# Mutating a minibinder against a thioredoxin family protein

The target is a thioredoxin family protein from Actinomycetota. Its binding site consists mostly of loops, which a 92-residue minibinder meets with its first two helices.

Target sequence: MDQASDISKSVTLLYFDDCPNWAEAAGHLATLADEDPGLVVSHIQVNTSEEAVRVGFRGSPSFIVDVDGTGVDPFADADAPVGLSCRVYETPDGMAGSPTLEQLRAALALG

Starting binder sequence: SMTPEEVKELFESYVAMARAQFEHLLMLVRKAKTASEAYFVLGFFLFVLRVLRREVDEEPEFSEERKEEFRRIVRELREAFKRAVREVLRAL

In silico complex, binder last:
């Protein structure tokens, strides 16, 4: 494999357990990982507002994509505040508690 | 233990978090195209206020006076948001 194939994508699902939509998001990420062996998925639970501030949590579920050691929330439009909350996503089918599979595929720049 | 200035800054951060969530979710609820979307956003806002109120109420460094002030702020934000939801619902 060449040097480009050593640059895998890592995504961390940040979640607050009381917001149930993270299970749908976890399922979507599992599907994408099945399609792309280079995608590494981790889950981190966020339990307090102090933790949320420390990790830049914009509500459950959130996604931090790590490319070359830099973590970026691909849905971090400036509008979503950091805090311990449930996160609203605007999808083609309306407002929802998780992005769609296709929104996640696009956000992770997967084929 | 926290210094008095650290306690003040922590309290102000909770107020700022509540207000930031209010402004963000207010912007979203005004985009709602159905009553279902409006109630969905309202539910998320009420949930985050409950979480913040619980954390403030359980913070041992906060005086009872500060805890009551925060409850008052939460009540005001909740009522203002409910008014905004009613306006959105009438416009649908």
């Amino acid at each position: 494999m060449d040097q480009a194939s050593d640059i895998s994508k890592s995504v961390t699902l940040l979640y607050f357990d009381d917001c149930p939509n993270w299970a749908e998001a976890a399922g979507h990420l599992a599907t994408l990982a099945d399609e792309d062996p280079g995608l590494v998925v981790s889950h981190i639970q966020v339990n307090t507002s102090e933790e949320a501030v420390r990790v830049g949590f914009r509500g459950s579920p959130s996604f931090i994509v790590d490319v070359d050691g830099t973590g970026v929330d691909p849905f971090a439009d400036a509008d979503a505040p950091v805090g311990l909350s449930c996160r609203v996503y605007e999808t083609p089918d309306g407002m929802a508690g998780s992005p769609t599979l296709e929104q996640l595929r696009a956000a992770l720049a997967l084929g | 233990s926290m210094t008095p200035e650290e306690v003040k800054e922590l309290f102000e951060s909770y107020v700022a978090m509540a207000r930031a969530q209010f402004e963000h979710l207010l912007m979203l609820v005004r985009k709602a195209k159905t009553a279902s979307e409006a109630y969905f956003v309202l539910g998320f806002f009420l949930f985050v206020l409950r979480v913040l109120r619980r954390e403030v109420d359980e913070e041992p460094e906060f005086s009872e006076e500060r805890k009551e002030e925060f409850r008052r702020i939460v009540r005001e934000l909740r009522e203002a948001f409910k008014r905004a939801v009613r306006e959105v619902l009438r416009a649908l």

Binder helix 1 lies against the target around Pro81, while helix 2 covers the target's Phe16, Leu84 to Val88, Met95 and Ala96. However plausible, all structures and binding effects here are computed, not measured. Each variant adds a mutation to the incumbent, the best design so far, and is compared with it.

## His24Arg

His24, on binder helix 1, touches the target's Asp79, Ala80 and Pro81 and hydrogen-bonds to the Asp79 backbone. With arginine here, the design ranks far lower and has no reliable modelled pose. The starting design may depend on that hydrogen bond, and it remains the incumbent.

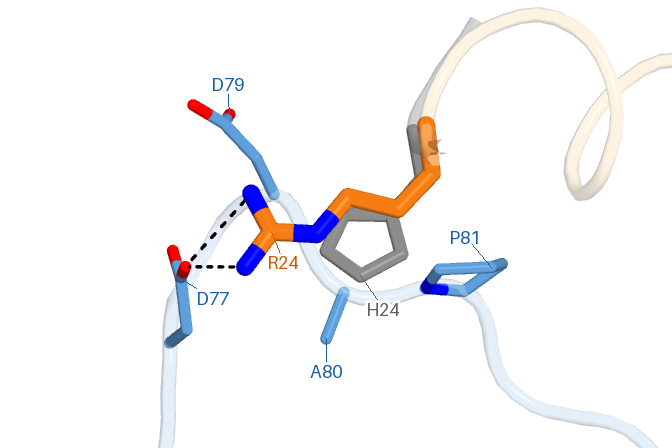
His24Arg, with the old side chain in gray, the new one in orange, and target Asp77, Asp79, Ala80 and Pro81 in blue. Here and below, any dashes link polar atoms that lie close in one sampled model; the text goes by what most predictions agree on, which may be fewer bonds.

## Phe40Leu

On binder helix 2, Phe40 rests against the target's Val88, Met95 and Ala96. Changing it to leucine is predicted to strengthen binding greatly, and this variant becomes the incumbent. Leu40 touches only Ala96, and binder His24 loses its packing against target Asp79. Lost contacts do not explain the gain, though a smaller side chain may let the helix settle more comfortably.

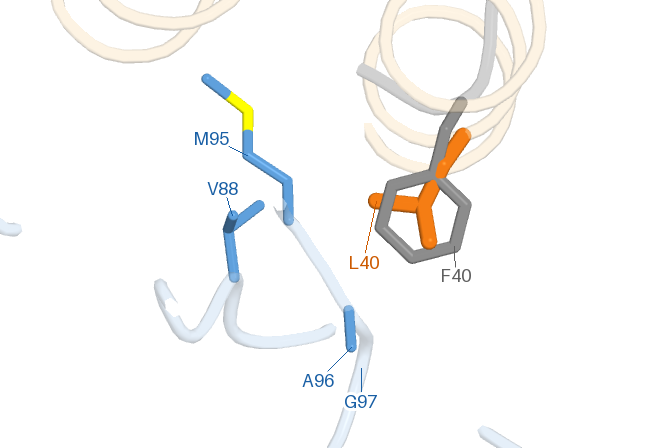
Phe40Leu beside target Val88, Met95, Ala96 and Gly97.

## Glu55Leu

The binder's Glu55 hydrogen-bonds to both the backbone and side chain of target Ser49. The leucine variant ranks lower and is dropped. Leu55 only grazes Ser49, and binder Met17 loses contact with that serine. The likely cost is the hydrogen bonding, which a hydrocarbon side chain cannot supply.

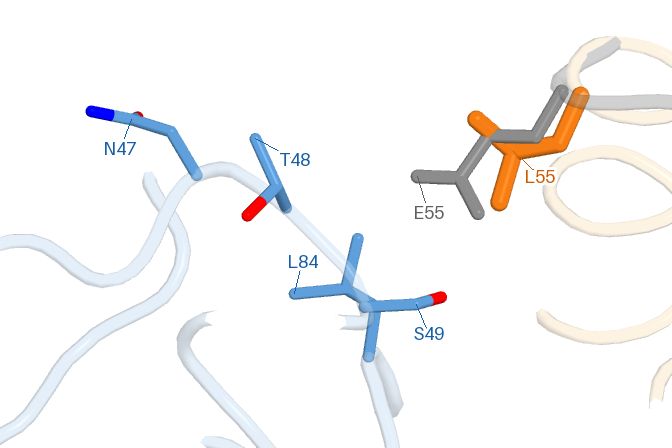
Glu55Leu near target Asn47, Thr48, Ser49 and Leu84.

## Phe44Gln

Glutamine replaces binder Phe44, whose ring lies across the target's Cys86, Arg87, Val88 and Gly97. The result is expected to be a much weaker binder. Gln44 keeps only Cys86 and Val88, although binder Leu40 now reaches target Met95. A flexible, polar amide probably covers this patch less well than a broad hydrophobic ring.

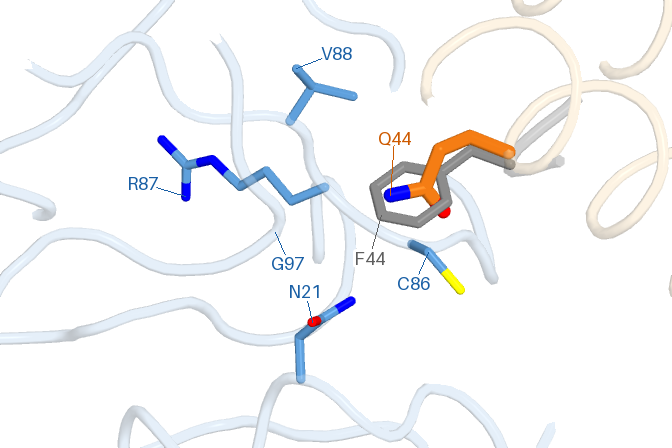
Phe44Gln with target Cys86, Arg87, Val88 and Gly97.

## Gln21Thr

In the incumbent, Gln21 of helix 1 leans on target Pro81. Substituting threonine has a strongly negative predicted effect, and the binder can no longer be placed reliably. Threonine is shorter and branches next to the backbone, so it may suit both the contact and the helix less well.

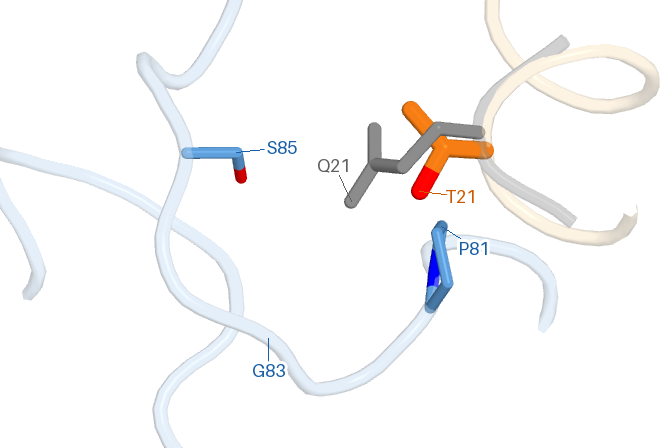
Gln21Thr beside target Pro81, Gly83 and Ser85.

## Lys82Glu

Lys82 sits on binder helix 3 and makes no lasting contact with the target. Reversing its charge with glutamate gives a variant that ranks higher, so the incumbent becomes Phe40Leu/Lys82Glu. Glu82 makes no lasting contact either, leaving the gain unexplained by the interface. A changed charge balance within the binder is one possibility.

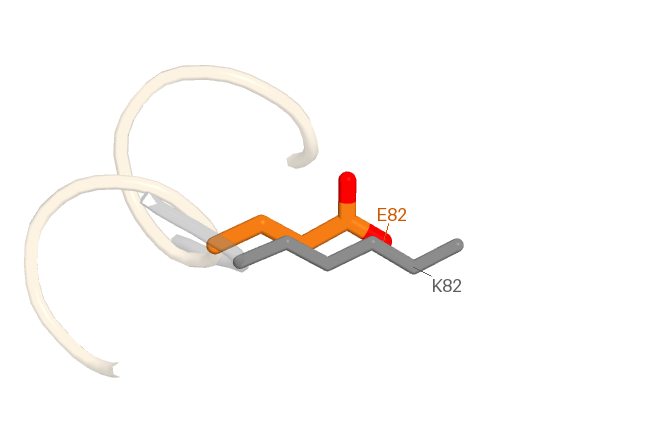
Lys82Glu, with no target residue near enough to draw.

## Gln21Ile

Isoleucine puts a branched hydrocarbon where binder Gln21 meets target Pro81. This is predicted to weaken binding greatly. The binder adopts a different pose, in which Ile21 has no persistent target partner. Hydrophobicity alone seems insufficient to replace glutamine, even beside a nonpolar proline ring.

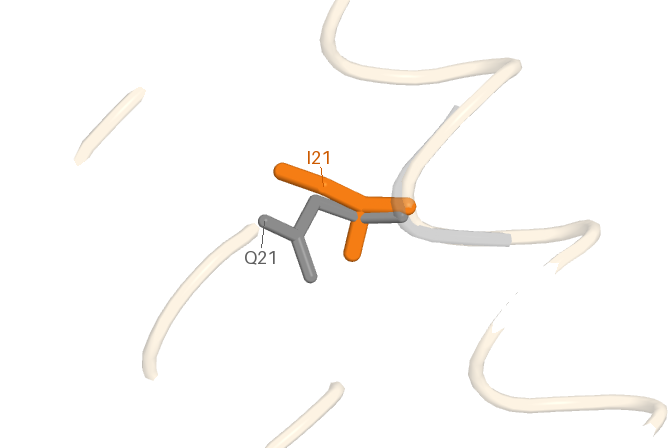
Gln21Ile, with the old binder overlaid on the new pose and no target residue near enough to draw.

## Val51Gln

Binder Val51 nestles against the target's Phe16 and Leu84. Glutamine leaves the ranking about the same and is not kept. Gln51 retains Phe16 but loses Leu84, and the salt bridge from binder Lys31 to target Glu90 disappears. The position appears to tolerate a polar residue, perhaps because glutamine's methylene groups can still meet the ring.

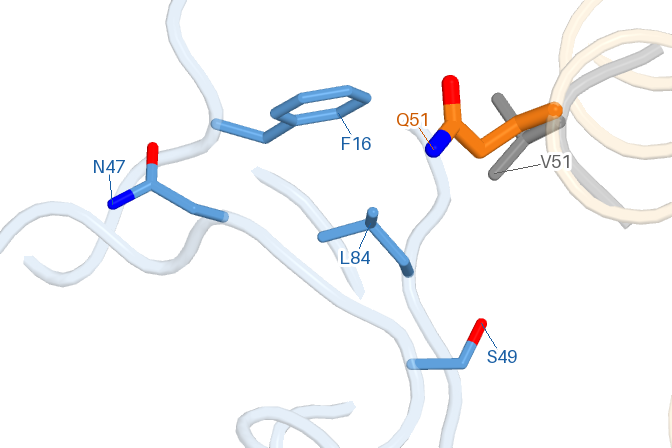
Val51Gln among target Phe16, Asn47, Ser49 and Leu84.

## Phe47Ile

Phe47, on binder helix 2, touches the target's Phe16, Asp18, Cys19 and Cys86. The predicted effect of isoleucine is positive, making Phe40Leu/Phe47Ile/Lys82Glu the incumbent.

Ile47 touches only Cys86, but binder Phe44 now reaches target Pro20, and binder Arg50 forms a salt bridge with target Asp18. Removing the bulky ring may let these neighbours approach. Meanwhile, the binder gives up His24's hydrogen bond to target Asp79, Lys31's salt bridge to target Glu90 and Glu37's contact with target Gly94.

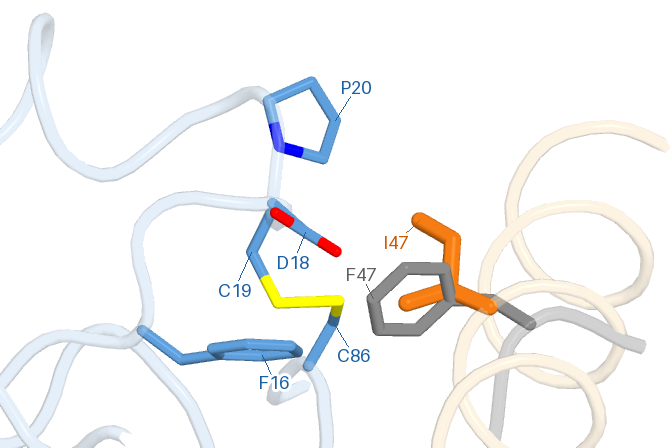
Phe47Ile with target Phe16, Asp18, Cys19, Pro20 and Cys86.

## Glu37Asp

Binder Glu37 touches target Met95 and hydrogen-bonds to its backbone. Shortening it to aspartate has little predicted effect, so the incumbent stands. Asp37 preserves both interactions, and binder Leu40 picks up target Val88. Either acidic side chain seems able to do this job.

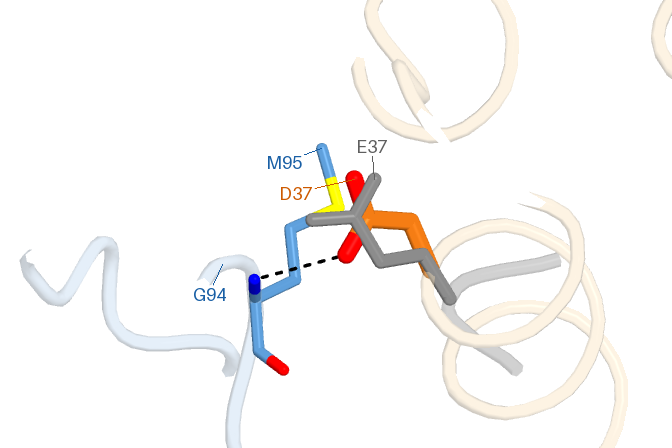
Glu37Asp beside target Gly94 and Met95.

## Glu58Arg

Arginine reverses the charge of Glu58, a residue on binder helix 2 without a regular target partner. The variant ranks about level and is not retained. Arg58 finds no partner either, which probably explains the indifference.

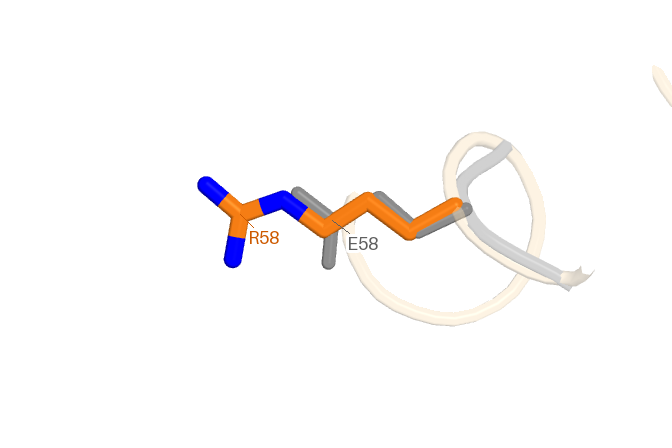
Glu58Arg, with no target residue within drawing distance.

## His24Phe

Binder His24 now rests on the target's Ala80 and Pro81 without its earlier hydrogen bond. With phenylalanine, predicted binding is essentially unchanged, and histidine stays. Phe24 keeps those contacts and adds target Asp79, while binder Glu37 regains target Gly94. Either ring apparently covers this loop adequately.

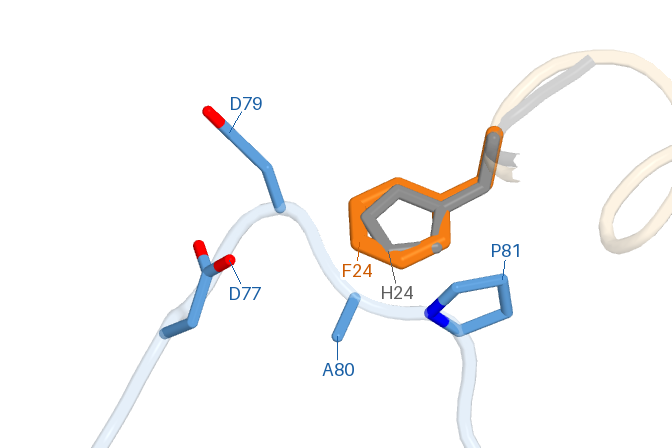
His24Phe near target Asp77, Asp79, Ala80 and Pro81.

## Val48Phe

This mutation enlarges binder Val48, which touches target Ser85, to phenylalanine. The variant is expected to bind about as well as the incumbent, which stays. Phe48 still meets only Ser85, suggesting that the extra bulk finds little to grip. Binder Glu37 gains target Gly94, while binder Gln21 loses target Pro81.

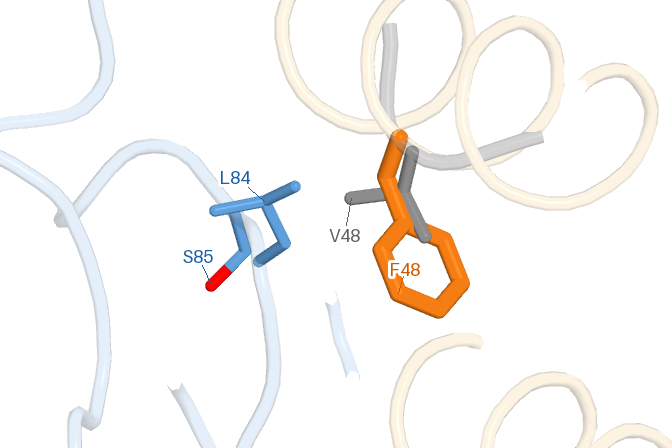
Val48Phe beside target Leu84 and Ser85.

## Leu28Tyr

Leu28, on binder helix 1, contacts target Val88. Tyrosine makes no clear difference to the ranking and is not adopted. Tyr28 reaches the target's Glu90 and Met95 as well as Val88, and binder Lys31 recovers its salt bridge to Glu90. The cost of taking polar groups out of water may offset these additions.

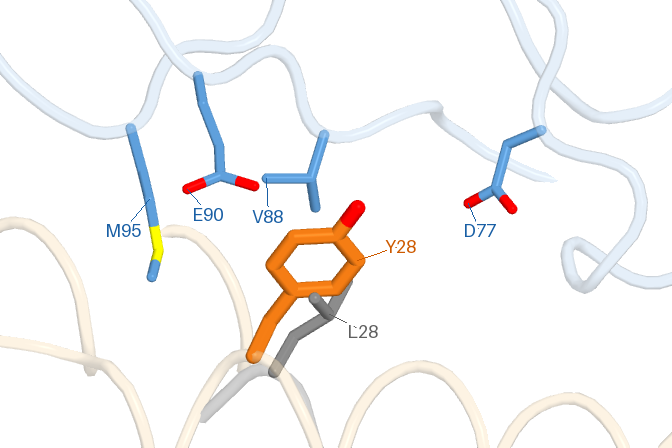
Leu28Tyr among target Asp77, Val88, Glu90 and Met95.

## His24Arg on Phe40Leu/Phe47Ile/Lys82Glu

Arginine again replaces binder His24, which in this incumbent touches just the target's Ala80 and Pro81. This time the predicted effect is neutral, and the incumbent holds. Arg24 keeps both contacts and forms a salt bridge with target Asp77. The contrast with the starting design may arise because histidine no longer has a hydrogen bond to lose.

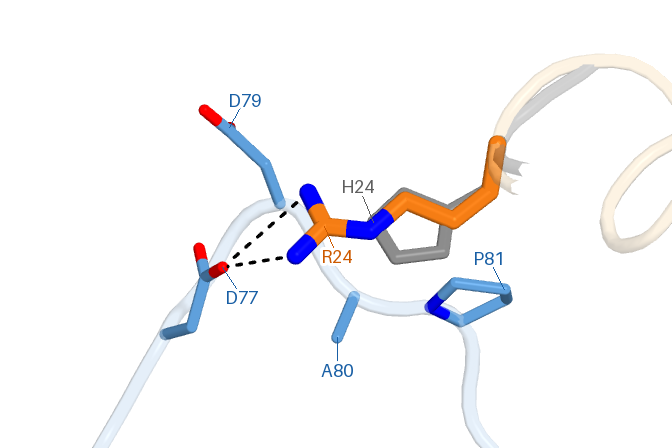
His24Arg with target Asp77, Asp79, Ala80 and Pro81.

## Leu40Pro

Binder Leu40 sits against target Ala96. Proline here is predicted to weaken binding. Pro40 has no sustained target contact, and binder Phe44 loses target Arg87. Although leucine improves on phenylalanine, proline is probably too short, and its lack of a backbone NH may disturb helix 2.

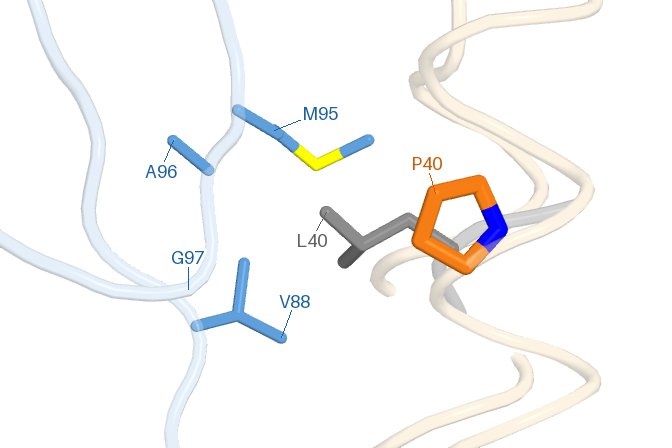
Leu40Pro near target Val88, Met95, Ala96 and Gly97.

## Gln21Leu

Leucine, similar in size but nonpolar, takes the place of binder Gln21 against target Pro81. The variant ranks far lower, and no dependable pose emerges. Since leucine suits helices, poor helix formation cannot explain every loss at this position. Glutamine's reach or polar tip may matter more.

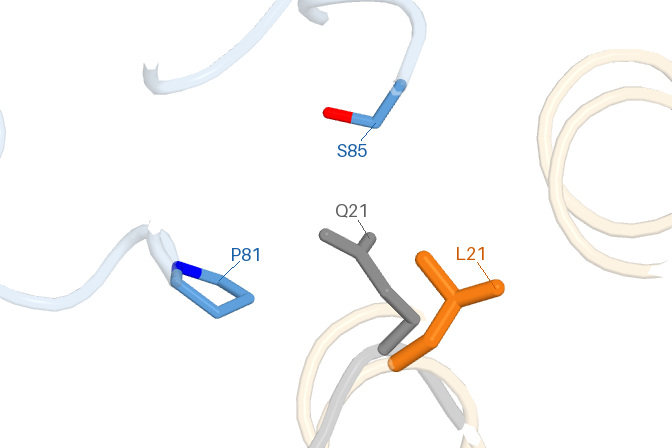
Gln21Leu overlaid on the earlier design's pose, with target Pro81 and Ser85.

## Arg50Lys

Binder Arg50 forms a salt bridge with target Asp18. Swapping it for lysine leaves predicted binding much as it is, so arginine remains. Lys50 makes no stable target contact, while binder Glu37 gains target Gly94. The bridge therefore seems dispensable, and is unlikely to be the whole reason for the Phe47Ile gain.

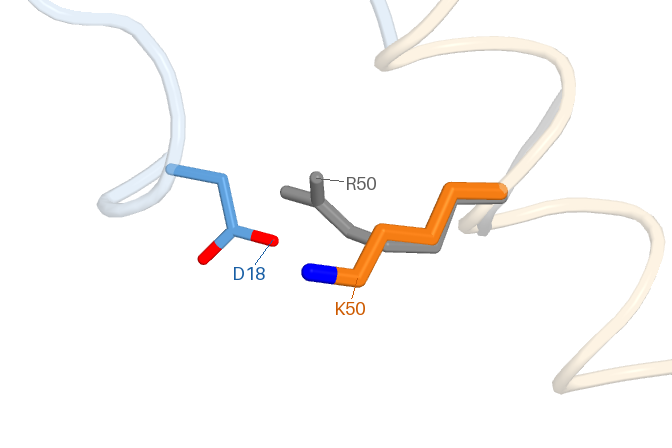
Arg50Lys beside target Asp18.

## Gln21Tyr

Tyrosine brings a ring and a hydroxyl to where binder Gln21 touches target Pro81. The variant is expected to be a weaker binder and is set aside. Tyr21 contacts the target's Pro81, Val82, Gly83 and Ser85, hydrogen-bonding to Ser85 and to the Pro81 and Gly83 backbones. Binder Glu37 and Val41 also gain target Gly94 and Met95, respectively. These added contacts do not explain the loss, though a polar tip may be why tyrosine costs less than threonine, isoleucine or leucine.

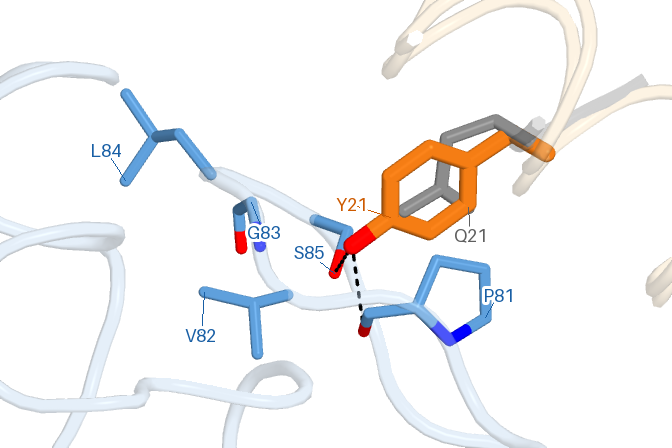
Gln21Tyr along target Pro81, Val82, Gly83, Leu84 and Ser85.

## Phe40Leu/Phe47Ile/Lys82Glu

The best design carries Phe40Leu/Phe47Ile/Lys82Glu. It ranks far higher than the start, and its interface is predicted with confidence.

Final binder sequence: SMTPEEVKELFESYVAMARAQFEHLLMLVRKAKTASEAYLVLGFFLIVLRVLRREVDEEPEFSEERKEEFRRIVRELREAFERAVREVLRAL

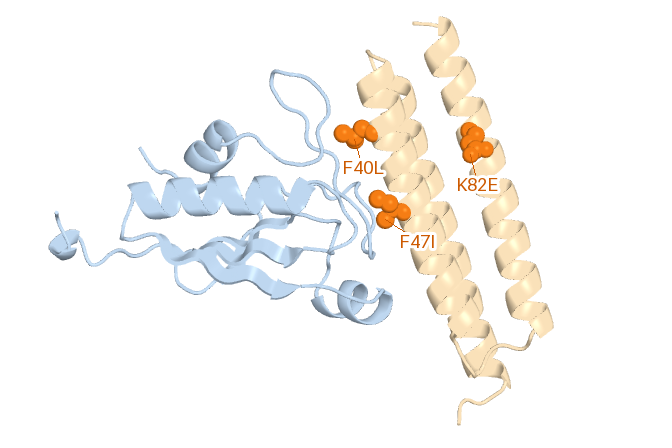
The final complex, with the target in pale blue, the binder in pale orange and the side chains that differ from the start as orange spheres.

## What this target wants from a binder

The predictions favor a hydrophobic face on binder helix 2, centred on Phe44, whose ring covers the target's Pro20, Cys86 to Val88 and Gly97. On either side, at binder positions 40 and 47, they prefer leucine and isoleucine, respectively, to phenylalanine. Acidic residues flank this face: binder Glu55 hydrogen-bonds to target Ser49, and either glutamate or aspartate at position 37 meets the target's Met95 backbone.

On helix 1, they favor Gln21 against target Pro81 over every replacement tried. Away from the interface, glutamate is preferred to lysine at binder position 82. Binder positions 28, 48, 50, 51 and 58 accept the tested substitutions without benefit, while tolerance at position 24 depends on the rest of the design.

The predictions argue against replacing binder Gln21, putting proline at 40, exchanging the ring at 44 for an amide, or removing the hydrogen bonds at 55. They favor side chains of suitable size and polarity over those that simply touch more of the target.